Designing a minibinder against 3-hydroxyacyl-ACP dehydratase

The target is 3-hydroxyacyl-ACP dehydratase from unclassified Flavobacteriales.

Target sequence: MLINDFFTISDVNNEEGTIEAKIQLNASHQIFEGHFPENPITPGVVQIQIVKEIIESVLERTCLLKEMGRCKFMAILNPNENKEINIVLKHSIEDDILKISAQGSSIDKSVTFFKFNAKYA

Starting binder: HLSPEKQEELPIFVKIQKNEIENIGDVIRASIPGEEEGERKAREFRQRAEKEFGAIMRFMVRLMQ

All structures and binding effects here are predicted by computation, and none has been measured.

Trial 1 tests the Ile24Pro and Leu63Phe variant, whose predicted binding is far weaker than that of the starting design. Originally, binder Ile24 rests on target Phe73, Ala75 and Ile76, and binder Leu63 on target Met1 and Leu2. The variant cannot be placed reliably on the target. Proline may disrupt the first helix, but the two mutations cannot be judged separately.

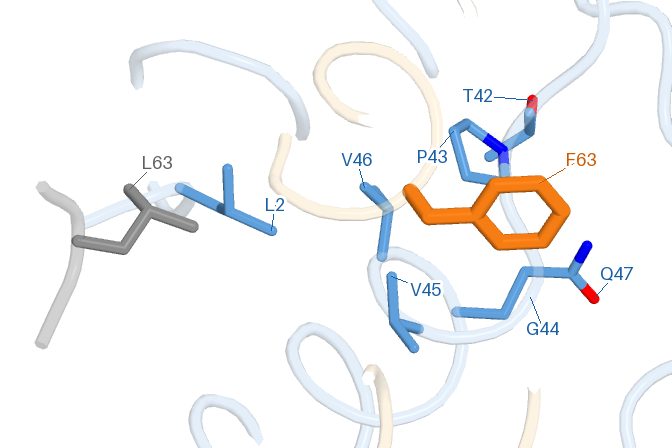
Leu63Phe overlaid on the earlier pose near target Leu2 and Thr42 to Gln47, with the old side chain gray, the new one orange and target residues blue. Dashes in these pictures mark polar contacts in a single prediction; only those that persist from model to model count as bonds in the text.

In trial 2, Glu8Gln in the first helix has a neutral influence on predicted binding. The salt bridge to target Lys66 becomes a hydrogen bond, so a polar partner seems sufficient for this lysine.

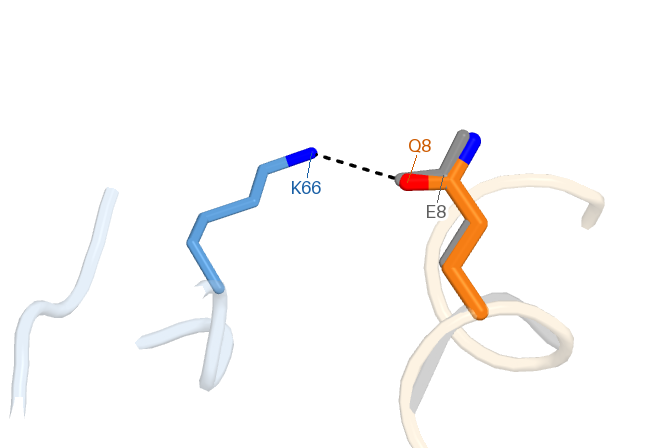
Glu8Gln with target Lys66.

Trial 3's Met60Glu variant, set against the starting design, is predicted to bind far more weakly. In the second helix, methionine packs against target Val45 and Gln49. Glutamate instead hydrogen-bonds to target His35 and lies against Pro43 and Val45. The binder shifts, and its Asn19 loses a hydrogen bond to the backbone of target Cys71. A charge is probably costly on this largely nonpolar patch.

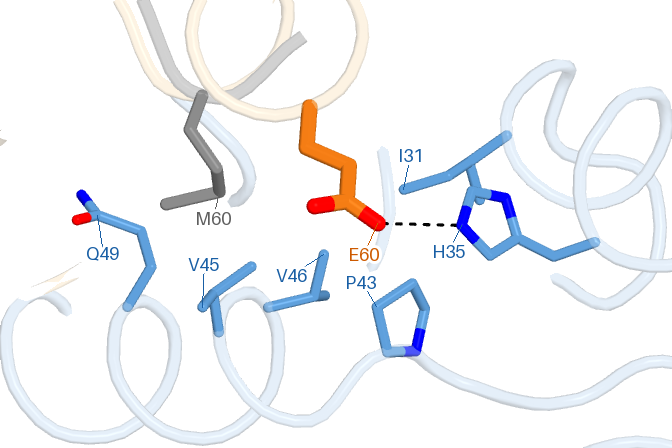
Met60Glu among target His35, Pro43, Val45 and Gln49.

Trial 4 brings Glu52Ala, and the prediction is enhanced binding. Both side chains only graze the target loop around His35 and Phe36, but binder Phe13 now reaches target Ile48, and binder Phe45 reaches Phe36. Removing a long, charged side chain may let the second helix settle more comfortably. This becomes the best design so far.

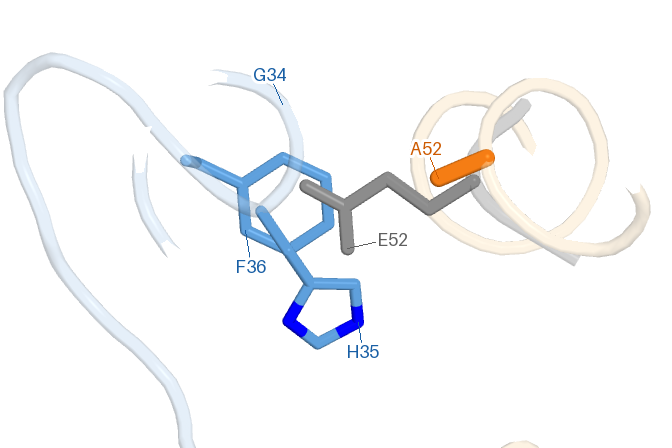
Glu52Ala beside target Gly34, His35 and Phe36.

Trial 5 assesses Glu20Trp with Asn23Asp, and modelled binding is stronger than that of the best design so far. Glu20 touches target Gly44 and Phe73; the broad tryptophan ring also covers His35, Ile41 and Pro43. Asp23 keeps asparagine's hydrogen bond to the target Phe73 backbone and adds a salt bridge to Lys72. Either could explain the gain, which comes despite binder Phe45 losing its packing. Both mutations are carried forward alongside Ala52.

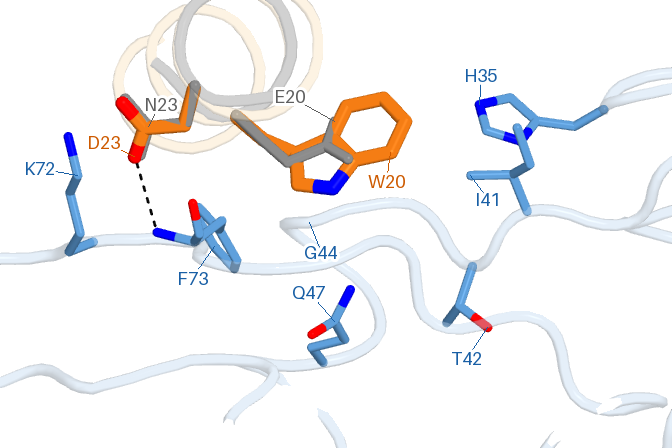
Glu20Trp and Asn23Asp with target His35, Ile41, Gly44, Lys72 and Phe73.

In trial 6, Arg29Glu and Arg48Gln together have little influence on predicted binding. Binder position 29 makes no lasting contact with either charge, and Gln48 leans on target Phe36 as arginine does. The best design so far keeps both arginines.

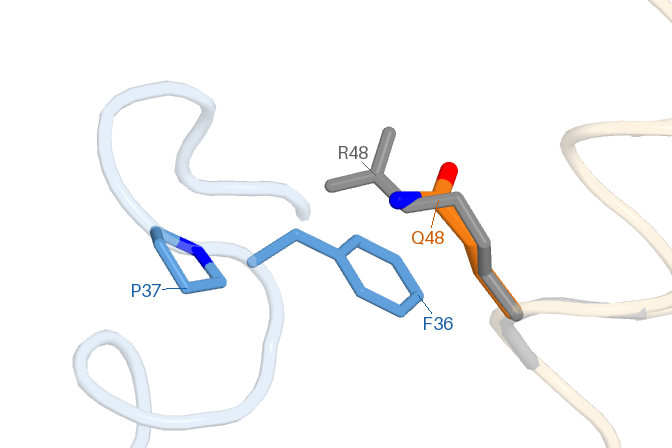
Arg48Gln beside target Phe36 and Pro37.

Trial 7's Leu63Gln variant is predicted to be an equivalent binder and is not kept. Near the end of the second helix, leucine packs on target Met1 and Leu2. Glutamine still touches Leu2 and hydrogen-bonds to the Met1 backbone, perhaps a fair exchange for the lost packing.

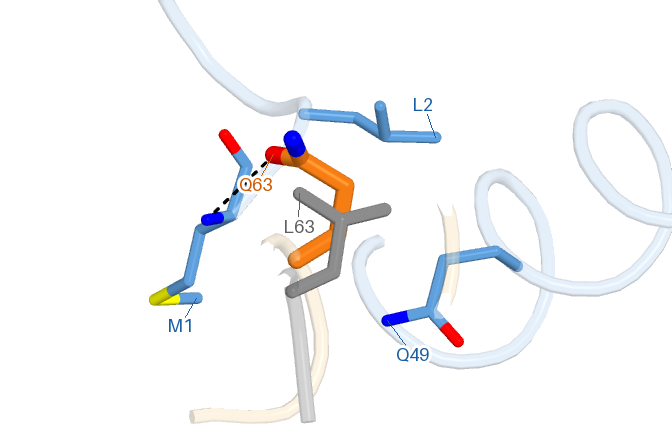
Leu63Gln near target Met1, Leu2 and Gln49.

For trial 8, with Gln17Ala and Ile28Thr, the prediction is greatly reduced binding. In the best design so far, Gln17 packs on target Val45 and hydrogen-bonds to the backbone of Gly44 and Val45, while Ile28 rests on target Ile76. Alanine cannot make those side-chain bonds, and both smaller residues merely brush the target. Binder Trp20 also loses touch with target His35. Either mutation, or both, may be responsible.

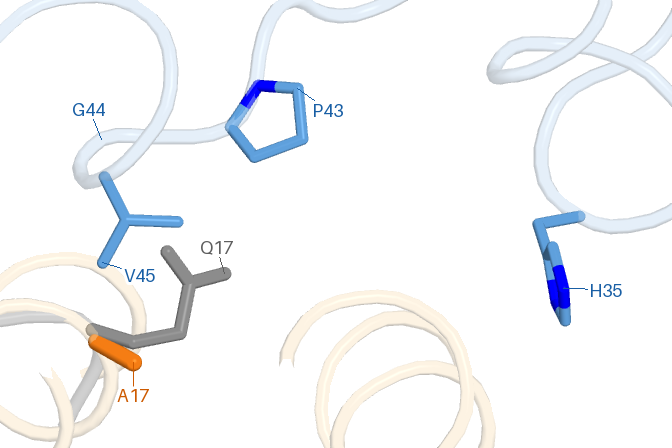
Gln17Ala with target His35, Pro43, Gly44 and Val45.

Trial 9 examines Trp20Tyr with Asp23Asn, and computed binding is on par with the best design so far. Tyrosine gives up target His35 and Ile41, but keeps Pro43, Gly44 and Phe73 and hydrogen-bonds to the Thr42 backbone. Asparagine loses the Lys72 salt bridge while retaining the bond to Phe73. That bridge appears dispensable, at least with tyrosine at position 20. Trp20 and Asp23 stay.

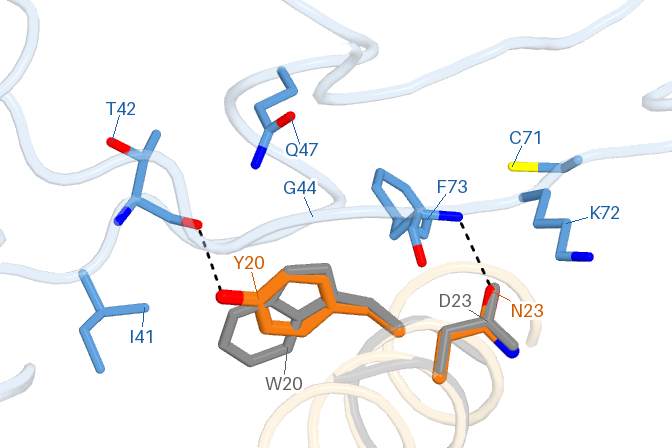
Trp20Tyr and Asp23Asn with target Thr42, Gly44, Lys72 and Phe73.

In trial 10, Ile24Glu is predicted to be neutral and is not kept. Isoleucine packs on target Ala75 and Ile76; glutamate lies along Phe73 and Ile76 and hydrogen-bonds to the Ile76 backbone. That bond may offset the cost of placing a charge beside nonpolar residues.

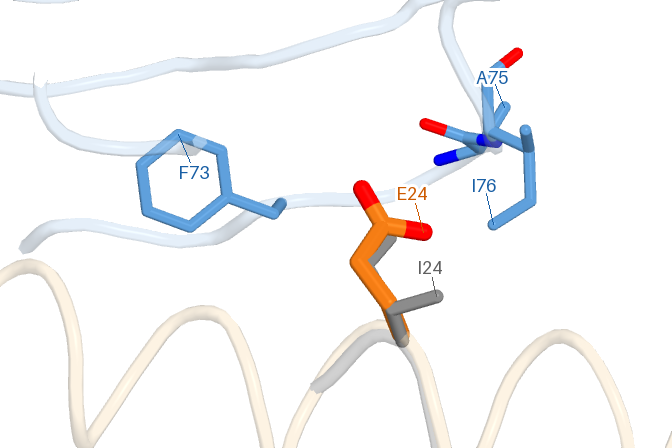
Ile24Glu with target Phe73, Ala75 and Ile76.

Trial 11's Glu39Lys variant is expected to bind about as well as the best design so far. Neither residue at this second-helix position holds a contact with the target, which likely explains why reversing the charge matters so little.

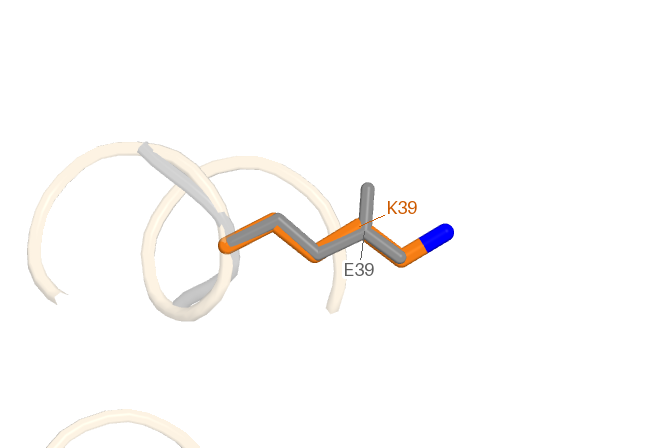
Glu39Lys, with no target residue close enough to draw.

Trial 12 takes Arg48Gln alone, and the prediction is essentially unchanged binding. As in trial 6, glutamine preserves the packing on target Phe36, suggesting that this contact needs no positive charge.

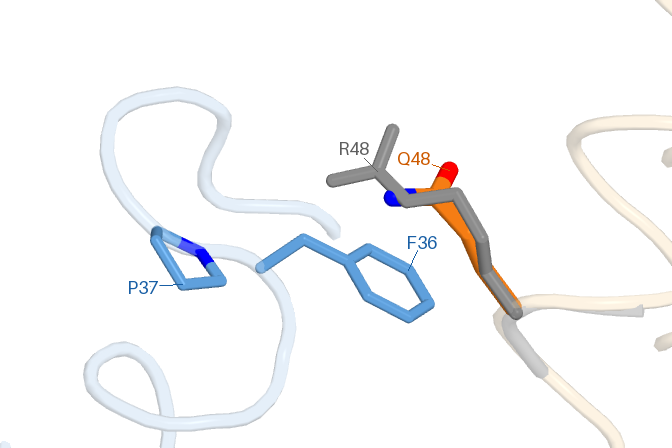
Arg48Gln next to target Phe36 and Pro37.

Trial 13 pairs Ile24Met with Phe45Trp, and modelled binding is level with the best design so far. Methionine adds target Phe73 to isoleucine's contacts with Ala75 and Ile76. Tryptophan packs against target Phe36 and Ile41, which phenylalanine only skims. The contacts do not explain why this extra packing brings no gain, and neither mutation is kept.

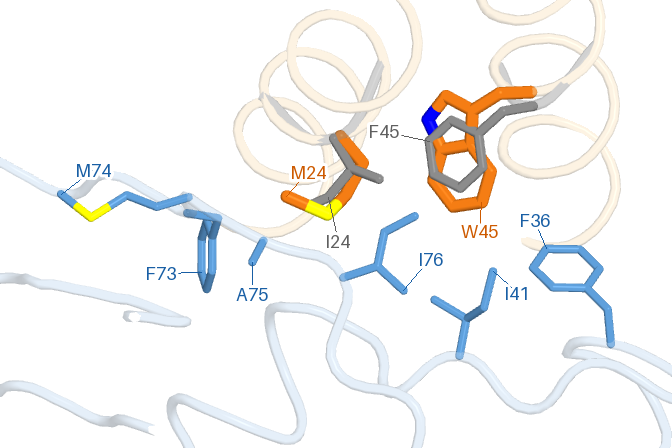
Ile24Met and Phe45Trp with target Phe36, Ile41, Phe73, Ala75 and Ile76.

In trial 14, Phe13Ile and Ile28Phe, both in the first helix, have a neutral influence on predicted binding. Ile13 keeps target Val45 but loses phenylalanine's reach to Ile48 and Leu65, while Phe28 takes over the packing on target Ile76. Both sites stay hydrophobic, which may be enough, though opposing effects could also cancel.

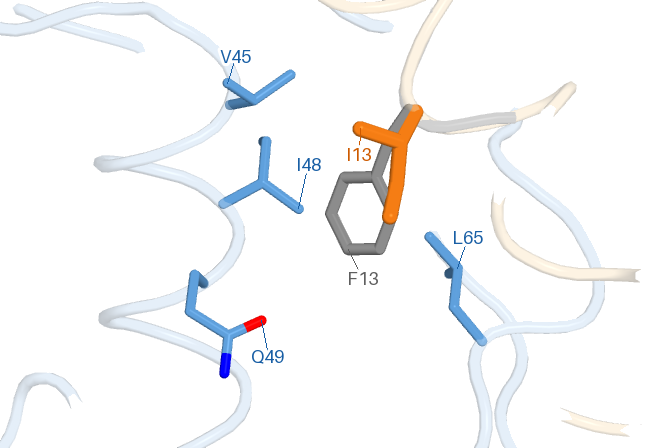
Phe13Ile among target Val45, Ile48, Gln49 and Leu65.

Trial 15's Gly25Ala and Arg48Lys variant, set against the best design so far, is predicted to be an equivalent binder. Binder position 25 has no stable contact before or after, and lysine offers target Phe36 an aliphatic stem much like arginine's. Neither mutation is carried forward.

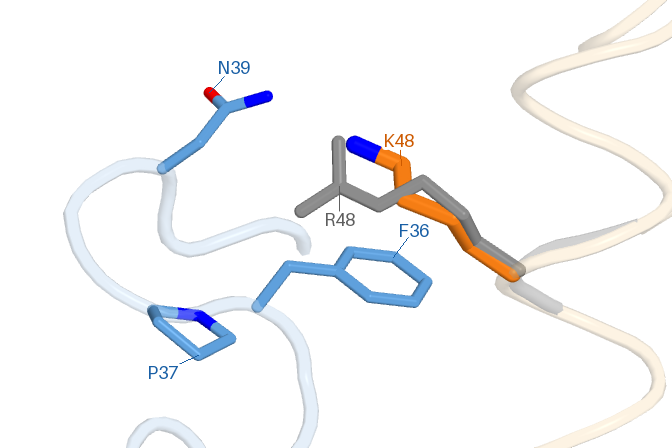
Arg48Lys near target Phe36, Pro37 and Asn39.

Trial 16 introduces Phe45Arg with Ala52Ile, and the prediction is reduced binding. Arg45 packs on target Ile41, and Ile52 on His35 and Phe36, where the previous residues make only glancing contact. Meanwhile binder Trp20 and Ile56 both lose target His35. Isoleucine may crowd this loop, consistent with alanine outperforming glutamate, but the arginine could also contribute.

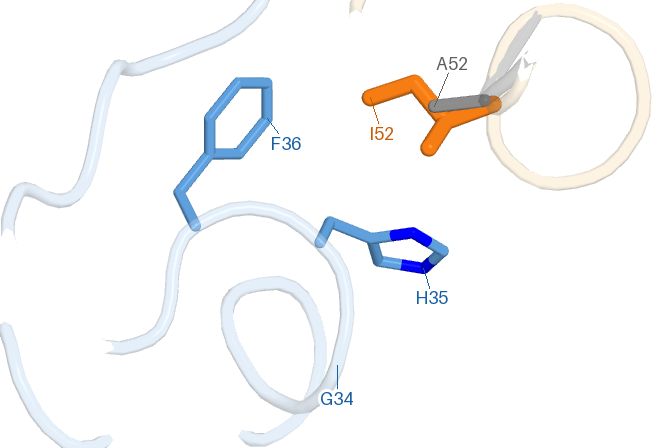
Ala52Ile beside target Gly34, His35 and Phe36.

The best design overall comes from trial 5 and carries Glu20Trp, Asn23Asp and Glu52Ala. It has a confidently modelled interface and is predicted to bind far better than the starting design.

Final binder: HLSPEKQEELPIFVKIQKNWIEDIGDVIRASIPGEEEGERKAREFRQRAEKAFGAIMRFMVRLMQ

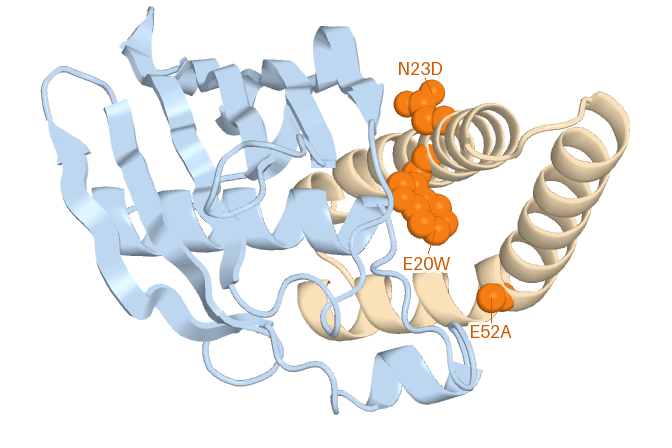
The final complex, with the target pale blue, the binder pale orange and the mutated side chains as orange spheres.

The predictions favor a hydrophobic core supported by hydrogen bonds to the target backbone. On the binder's first helix, that means nonpolar residues at 12, 13 and 16 against target Val45, Ile48 and Leu65, and an aromatic ring at 20 over Pro43, Gly44 and Phe73. Gln17, Asn19 and aspartate or asparagine at 23 supply backbone bonds, Glu9 pairs with target Lys52, and a large hydrophobic residue at 28 covers Ile76. On the second helix, the favored arrangement is a small residue at 52 beside target His35 and Phe36, with Ile56, Phe59 and Met60 providing nonpolar packing. Binder positions 8, 24, 39, 48 and 63 tolerate some variety.

The clearest things to avoid, by these predictions, are glutamate at 60 and at 52. Three pairs are also disfavored, with the blame unresolved within each: Pro24 with Phe63, Ala17 with Thr28, and Arg45 with Ile52.